Client: How does a nanobody grip a helical surface where greasy side chains lie among both acids and bases? My target is a DUF1476 domain-containing protein from Polymorphobacter.

Target sequence: MTTFDEREAGFEAKFTHDADVEFRIVARANKLLGTWAAGKLGMTPEASEDYARTVVHAEFEKAGHQGVFDKIFSDLAVRGIGISAADVRAAMDATQAEARHQIMDVA

Starting nanobody: QVQLVESGGGLVQAGGSLRLSCAASGIDFIISIMAWYRQDPGKQRALVARIFTPGRTNYDDSVKGRFTISRDNAKNTVHLQMNSLKPEDTAVYYCNADDLLDEPQYWGQGTQVTVSS

Modelled complex:
């Protein structure tokens, strides 16, 4: 016999283990990336927080990884910041790795 | 000020349908996992369905094929279409928002669903 309590326990364990971790890593990575770019743009701490959140949004609304790259590179280029496409991709890789460590290595 | 406002609950005969709605304000809806939970008296809230911004969904096994969760990111709303309702679906249903960047979870005040035999 399956009760809602039994289903809840099994559902919660499976759901939290499989589904949330990857999305949280992606969200954290894009926040770190946005903070990195805001630093290059010389933003105040408050503006940096707002900017980083726009980078997270770019990932999830429609744009994915490519849309994030396009946003970061364009924003830097418009401001005359001399950061290459390769540097942006390297930052994306580094922040993804760091986000994974932050989420997976902390209990 | 964060608000999650549920609507669409009520009394329905077994086999009937209800559509629950949750209007969210004051949260970052785009990066929130939206969910419906149910609560029976004296028990913990139990997950019924979740939906992520890309539209990926997860359901409790007891409601698969009967319930459908959906979201409208332009209107900051989430819905639960409840079909083929059974008396055991009777509960208070809560809207939940869980921000992917580890912000606190938020809860609505709940809406009663009662399914009569």
């Amino acid at each position: 016999m399956t009760t809602f309590d039994e289903r809840e326990a099994g559902f919660e364990a499976k759901f939290t283990h499989d589904a949330d971790v990857e999305f949280r890593i992606v969200a954290r990575a894009n926040k770190l990336l946005g903070t990195w770019a805001a630093g290059k743009l010389g933003m105040t701490p408050e503006a940096s927080e707002d900017y980083a959140r726009t980078v997270v949004h770019a990932e999830f609304e429609k744009a994915g990884h490519q849309g994030v790259f396009d946003k970061i590179f364009s924003d830097l280029a418009v401001r005359g910041i001399g950061i290459s496409a390769a540097d942006v991709r390297a930052a994306m890789d580094a922040t993804q790795a760091e986000a994974r460590h932050q989420i997976m290595d902390v209990a | 000020q964060v608000q999650l406002v549920e609507s669409g609950g009520g009394l329905v005969q077994a086999g009937g349908s209800l559509r629950l709605s949750c209007a969210a304000s004051g949260i970052d809806f785009i990066i929130s996992i939206m969910a419906w939970y149910r609560q029976d008296p004296g028990k913990q809230r139990a997950l019924v369905a979740r939906i992520f911004t890309p539209g990926r969904t997860n359901y409790d096994d007891s409601v698969k094929g009967r319930f459908t969760i959906s979201r409208d990111n332009a209107k900051n709303t989430v819905h639960l279409q409840m079909n083929s309702l059974k008396p055991e679906d009777t509960a208070v249903y809560y809207c939940n928002a869980d921000d992917l960047l580890d912000e606190p979870q938020y809860w609505g005040q709940g809406t009663q669903v009662t399914v009569s035999s």

Consultant: It has to cover the nonpolar patches while giving the charges it buries suitable partners. Every effect described here rests on a model's assessment of the interface, so structures and outcomes are computed rather than measured. Numbering is sequential along each chain, not an antibody scheme, and substitutions are always in the binder.

Client: What about tyrosine in place of Phe52, aspartate in place of Pro54 and phenylalanine in place of Leu101? In CDR2, Phe52 rests on the target's Phe23, and Pro54 grazes its Phe23 and Phe60. In CDR3, Leu101 meets the target's Ala27 and Lys31.

Consultant: This mutant is predicted to improve binding and becomes the best design so far. The pose shifts, Tyr52 adds contact with the target's Asp20, and Asp54 lies against its Phe23. Phe101 spans the target's Lys31, Glu49, Ala52, Arg53 and Val56, with a backbone hydrogen bond to Lys31. That broader coverage may help, though the three substitutions cannot be separated.

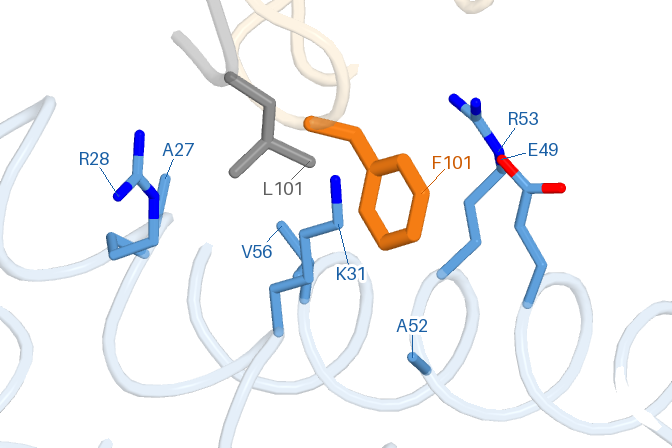
Phenylalanine in place of Leu101 near the target's Lys31, Glu49 and Val56, with the old side chain gray, the new one orange and target residues blue. Only one of the repeated predictions is pictured each time, with dashes for its possible hydrogen bonds; only those that persist from model to model count as bonds in the text.

Client: From there, what about leucine in place of Asp28, serine in place of Ile31 and tryptophan in place of Asp99? Both aspartates form salt bridges with the target's Arg53, and Asp28 hydrogen-bonds to its His57. Ile31, in CDR1, covers the target's Val56, His57 and Phe60.

Consultant: Together they are predicted to impair binding severely, and no reliable pose emerges. Removing two charge partners and a hydrophobic contact at once is a plausible cause.

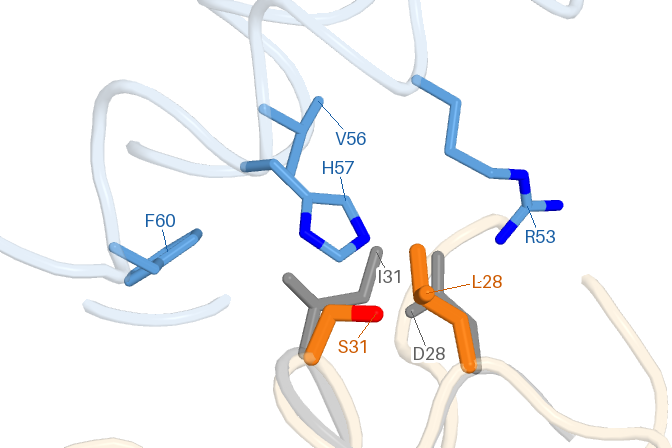
Serine in place of Ile31 and leucine in place of Asp28, overlaid on the earlier pose near the target's Arg53, His57 and Phe60.

Client: And phenylalanine in place of Arg50, aspartate in place of Thr53 and glutamate in place of Leu100? Arg50 brushes the target's Asp20, Thr53 brushes its Phe23 and Phe60, and Leu100 sits against its Arg24, Ala27 and Phe60.

Consultant: The mutant is predicted to impair binding greatly, leaving its placement uncertain. Two new acids beside a largely nonpolar patch may be costly to strip of water.

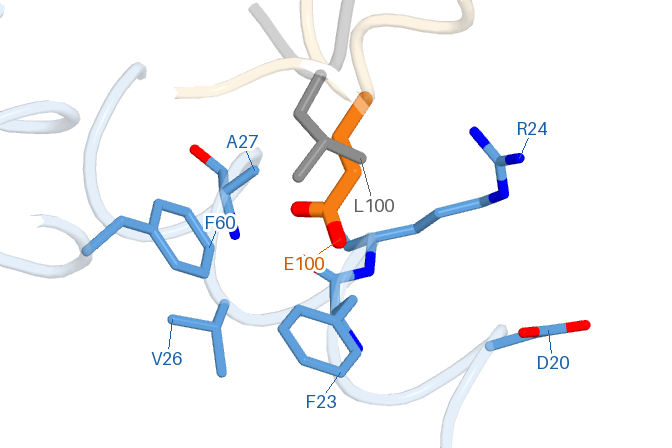
Glutamate in place of Leu100, overlaid on the earlier pose near the target's Phe23, Ala27 and Phe60.

Client: Suppose we take phenylalanine in place of Asp28, tyrosine in place of Arg50 and tyrosine in place of Asn58. Asp28 holds the target's Arg53 and His57, Arg50 lies near its Asp20, and Asn58 touches its Thr16.

Consultant: That is predicted to impair binding sharply, with no dependable pose. Rings cannot replace charge pairing, which may be the trouble, but no single substitution can be blamed.

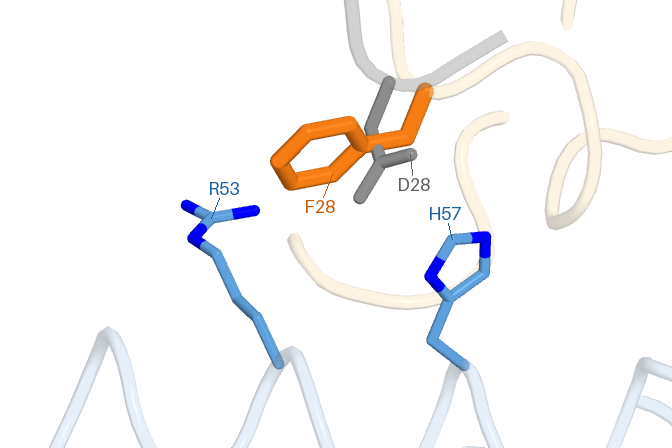
Phenylalanine in place of Asp28, beside the target's Arg53 and His57.

Client: How about leucine in place of Asp28, phenylalanine in place of Tyr52 and lysine in place of Arg56? Asp28 pairs with the target's Arg53, Tyr52 meets its Asp20 and Phe23, and Arg56 leans on that Phe23.

Consultant: Although two are conservative, the set is predicted to impair binding heavily, and the pose is unresolved. Every mutant lacking Asp28 has fared this way, suggesting that its charge matters, though it never changes alone.

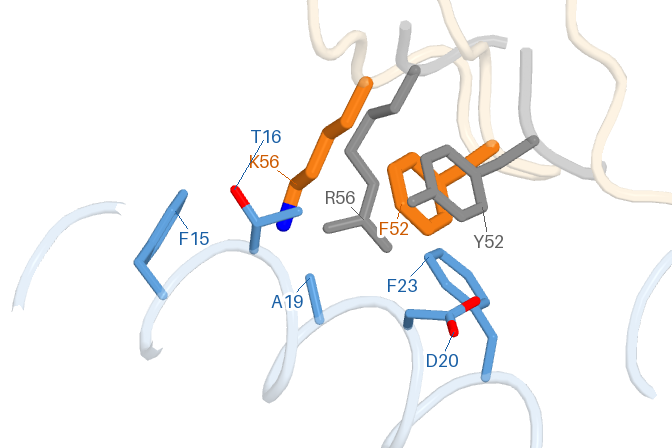
Phenylalanine in place of Tyr52 and lysine in place of Arg56, near the target's Asp20 and Phe23.

Client: What does phenylalanine in place of Leu100 do alone? The leucine contacts the target's Arg24, Ala27 and Phe60.

Consultant: It is predicted to impair binding substantially. The ring reaches the target's Phe23 but loses its Phe60, while the binder's Asp54 and Arg56 come away from Phe23. Shape probably matters here as well as hydrophobicity, with the ring displacing its neighbors.

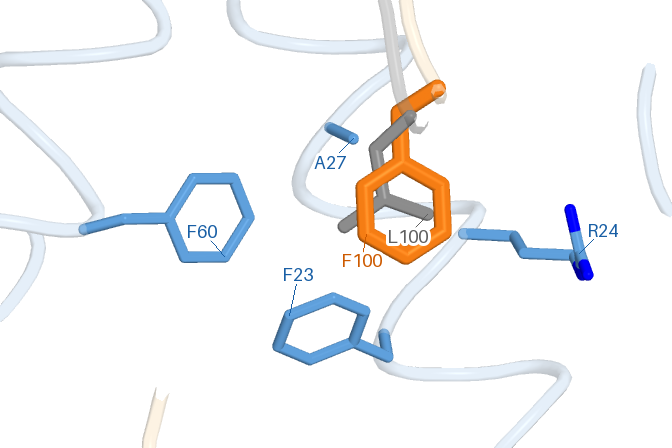
Phenylalanine in place of Leu100, among the target's Phe23, Arg24, Ala27 and Phe60.

Client: And arginine in place of Asp98, a CDR3 residue that forms a salt bridge with the target's Arg24?

Consultant: The reversal is predicted to improve binding, making this the best design so far. Arg98 sits near the like-charged Arg24, and the binder's Asp102 loses a salt bridge with the target's Arg53. However, the binder's Arg50, Tyr52 and Leu100 gain contact with the target's Asp20, Ala19 and Phe23, respectively. The benefit may come from that closer seating, since the local charges do not explain it.

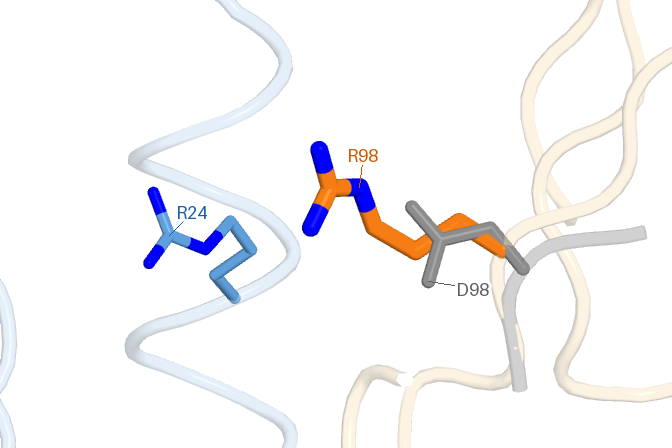
Arginine in place of Asp98, beside the target's Arg24.

Client: With Arg98 kept, what about glutamine in place of Phe101, whose ring spans the target's Lys31, Glu49, Ala52, Arg53 and Val56?

Consultant: It is predicted to impair binding by a wide margin. Glutamine retains only Lys31 and Arg53, and the binder's Arg50 and Tyr52 lose their polar bonds to the target's Asp20. A broad ring here seems to steady the whole interface.

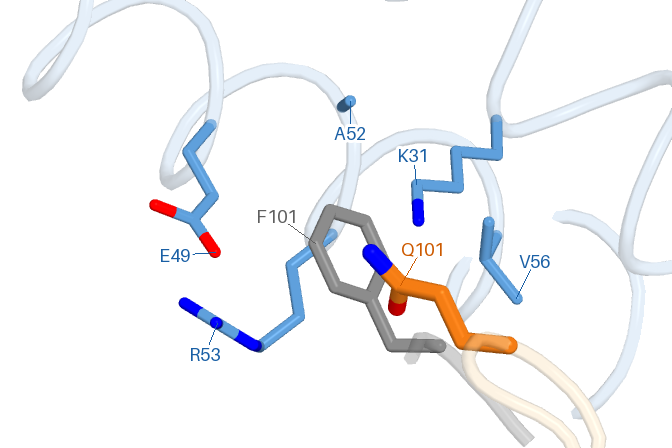
Glutamine in place of Phe101, near the target's Lys31, Arg53 and Val56.

Client: Consider lysine in place of Asn58, tyrosine in place of Phe101 and glutamate in place of Gln105. Phe101 occupies that same patch, while the other two have no steady target contact.

Consultant: This combination is predicted to improve binding and is carried forward as the best design so far. Tyr101 covers the same five target residues and hydrogen-bonds to Glu49's side chain and backbone, though the backbone bond to Lys31 goes. Lys58 and Glu105 make no lasting contact, so the hydroxyl is a plausible contributor, but its effect is not isolated.

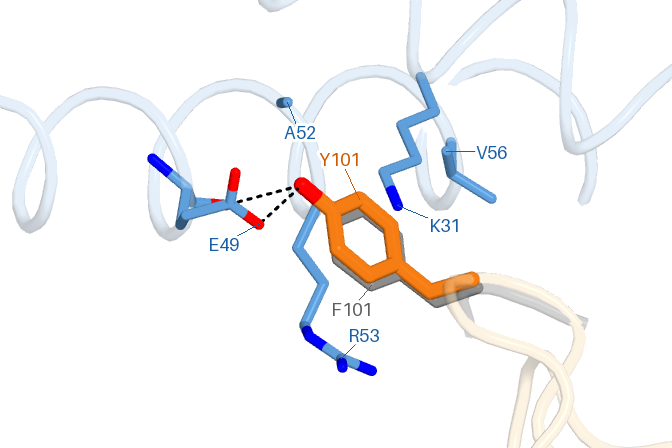
Tyrosine in place of Phe101, near the target's Glu49, Ala52 and Val56.

Client: What of phenylalanine in place of Tyr52, glycine in place of Asp99 and lysine in place of Asp102? Tyr52 hydrogen-bonds to the target's Asp20, Asp99 pairs with its Arg53, and Asp102 pairs with its Lys31, close to its Glu49.

Consultant: They are predicted to impair binding drastically, without a credible pose. Losing a hydrogen bond and two salt bridges could account for that, and glycine may loosen the loop.

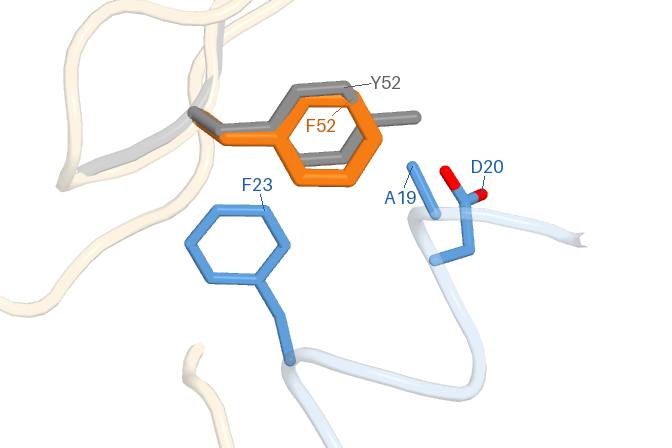
Phenylalanine in place of Tyr52, overlaid on the earlier pose near the target's Ala19, Asp20 and Phe23.

Client: And glycine in place of Glu103, which lies against the target's Arg24 in a salt bridge?

Consultant: That is predicted to impair binding. Glycine makes no steady contact, so the lost charge pair is the likely reason, perhaps along with added flexibility in CDR3.

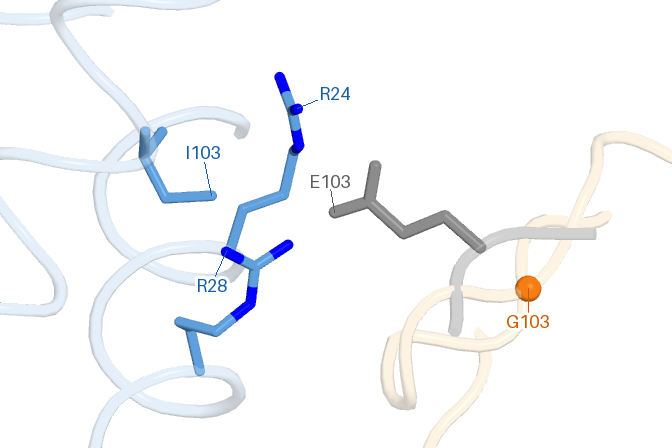
Glycine in place of Glu103, near the target's Arg24, Arg28 and Ile103.

Client: What happens with tyrosine in place of Thr53, which only skims the target's Phe23 and Phe60?

Consultant: This mutant is predicted to impair binding, even though the new ring settles against Phe60. The contacts do not explain the loss.

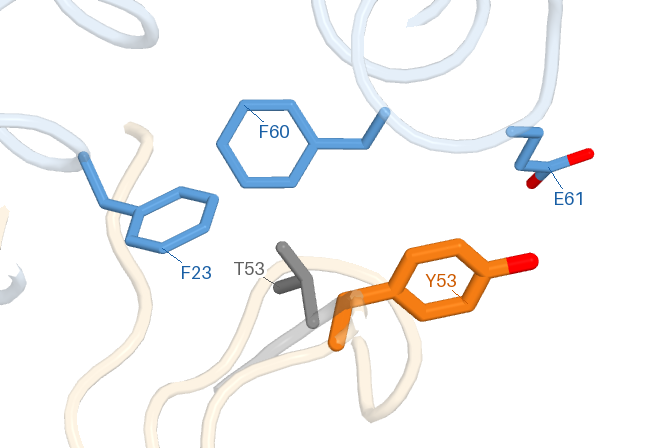
Tyrosine in place of Thr53, near the target's Phe23, Phe60 and Glu61.

Client: How about serine in place of Ile33, histidine in place of Tyr52 and tyrosine in place of Asp102? Ile33 grazes the target's Phe23, Tyr52 covers its Ala19, Asp20 and Phe23, and Asp102 pairs with its Lys31.

Consultant: The trio is predicted to impair binding markedly. The pose moves, with Ser33 just reaching the target's Asp20 and Tyr102 just reaching its Glu49. His52 lacks the Asp20 hydrogen bond, and the binder's Asp99 loses the target's Arg53. Those scattered polar losses probably add up.

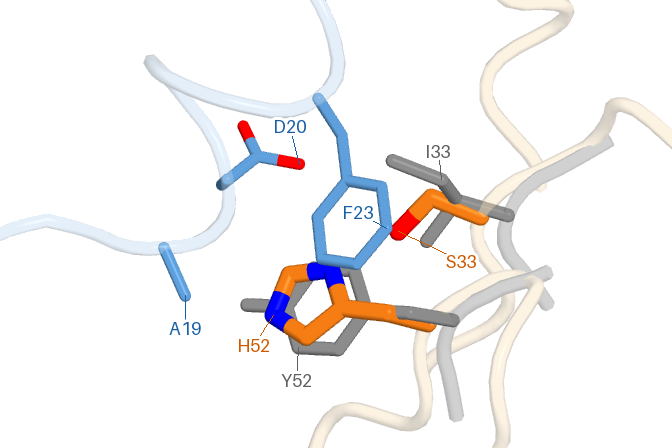
Histidine in place of Tyr52 and serine in place of Ile33, near the target's Ala19, Asp20 and Phe23.

Client: Take methionine in place of Arg56, glutamate in place of Asp99 and valine in place of Leu100. Arg56 meets the target's Glu22 and Phe23, Asp99 its Arg53, and Leu100 its Phe23, Arg24, Ala27 and Phe60.

Consultant: These are predicted to impair binding considerably. Glu99 preserves its salt bridge, but Met56 cannot pair with the target's Glu22, and the shorter Val100 reaches only its Ala27 and Phe60. Either loss could contribute.

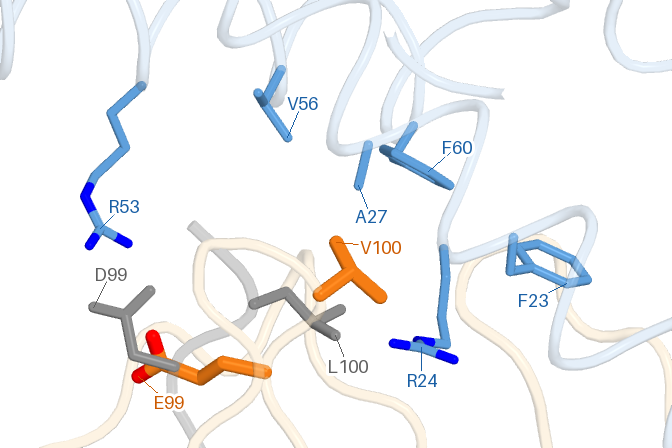
Valine in place of Leu100 and glutamate in place of Asp99, near the target's Ala27, Arg53 and Phe60.

Client: And histidine in place of Arg56, glycine in place of Asp102 and arginine in place of Glu103? The originals pair with the target's Glu22, Lys31 and Arg24, respectively.

Consultant: The mutant is predicted to impair binding profoundly, and the model cannot place it with confidence. It gives up three complementary charges and may set a positive one against the target's Arg24.

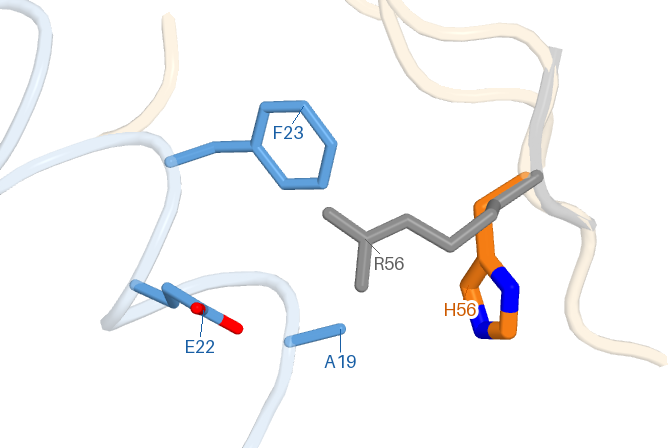
Histidine in place of Arg56, overlaid on the earlier pose near the target's Ala19, Glu22 and Phe23.

Client: What about serine in place of Tyr52, which covers the target's Ala19, Asp20 and Phe23 and hydrogen-bonds to Asp20?

Consultant: It is predicted to impair binding. Serine keeps only Phe23, although the binder's Ile33 now touches Asp20. A hydroxyl alone seems insufficient without the ring's reach and surface.

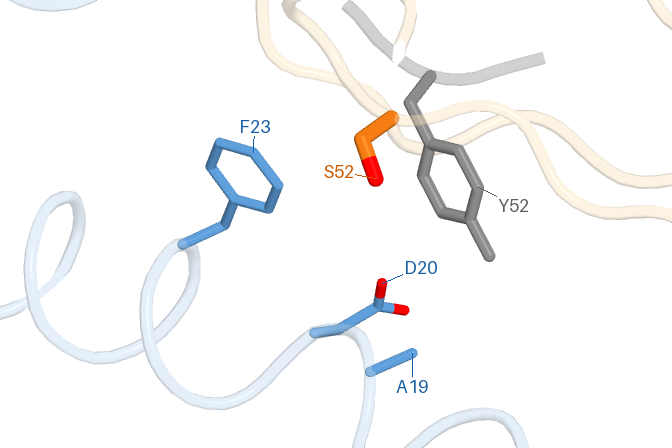
Serine in place of Tyr52, near the target's Ala19, Asp20 and Phe23.

Client: Suppose we use proline in place of Asp54, glutamate in place of Asp99 and phenylalanine in place of Tyr101. Asp54 touches the target's Phe23, Asp99 pairs with its Arg53, and Tyr101 covers its five-residue patch, bonding to Glu49.

Consultant: Together they are predicted to impair binding strongly. In an altered pose, Pro54 skims the target's Phe60, Glu99 has no steady partner, and Phe101 keeps only the target's Lys31 and Val56. Glu99 held its salt bridge in another mutant, so the combination may be responsible.

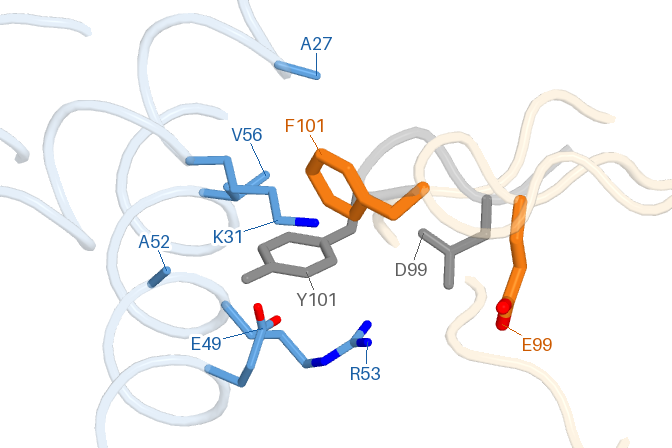
Phenylalanine in place of Tyr101 and glutamate in place of Asp99, near the target's Lys31, Glu49, Arg53 and Val56.

Client: And tyrosine in place of Asp102 by itself? The aspartate pairs with the target's Lys31 but sits near its like-charged Glu49.

Consultant: That is predicted to impair binding greatly. Tyr102 hydrogen-bonds to Glu49, but the salt bridge with Lys31 disappears. That pairing apparently outweighs the nearby repulsion.

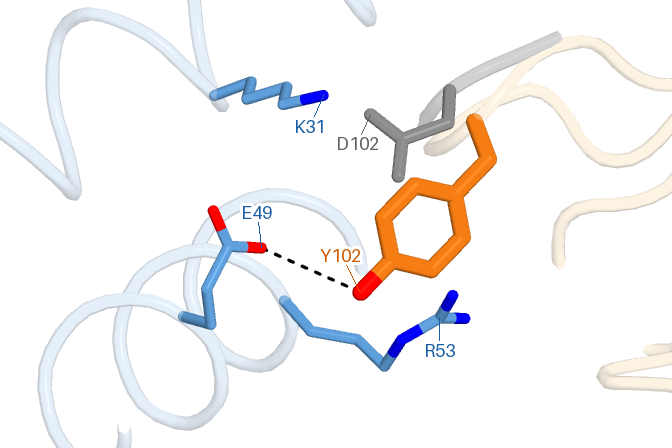
Tyrosine in place of Asp102, near the target's Lys31, Glu49 and Arg53.

Client: Which design comes out best overall?

Consultant: The one carrying Tyr52, Asp54, Lys58, Arg98, Tyr101 and Glu105. It has a confidently modelled interface and is predicted to bind far better than the start.

Final sequence: QVQLVESGGGLVQAGGSLRLSCAASGIDFIISIMAWYRQDPGKQRALVARIYTDGRTKYDDSVKGRFTISRDNAKNTVHLQMNSLKPEDTAVYYCNARDLYDEPEYWGQGTQVTVSS

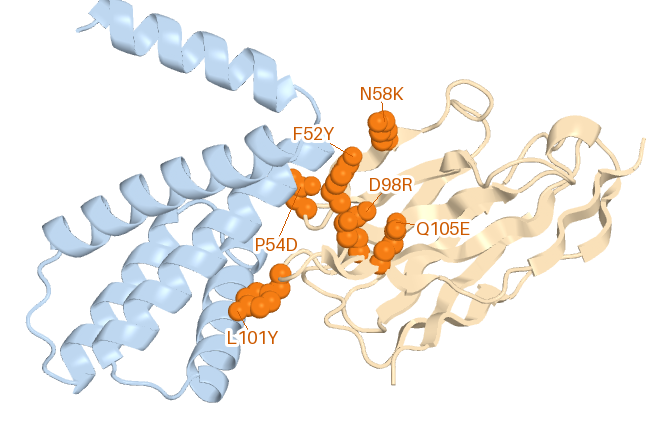
The whole final complex, with the target pale blue, the binder pale orange and side chains that differ from the start as orange spheres.

Client: So what does this target want from a binder?

Consultant: The predictions favor fitted hydrophobic contacts bordered by charge pairs. Binder position 100 suits leucine, against the target's Phe23, Ala27 and Phe60. Position 101 suits an aromatic ring, probably tyrosine, between the target's Lys31, Glu49 and Val56. Tyr52 supplies both packing and a hydrogen bond at the target's Asp20.

Single substitutions support acids at binder positions 102 and 103, facing the target's Lys31 and Arg24, and arginine over aspartate at 98. Evidence from combined substitutions also favors keeping Asp28 and Asp99 for the target's Arg53, Arg50 and Arg56 for its Asp20 and Glu22, and Ile31 on its nonpolar patch. The predictions disfavor aromatic bulk at binder positions 53 and 100, smaller polar side chains at 52 and 101, and giving up the salt bridges at 102 and 103.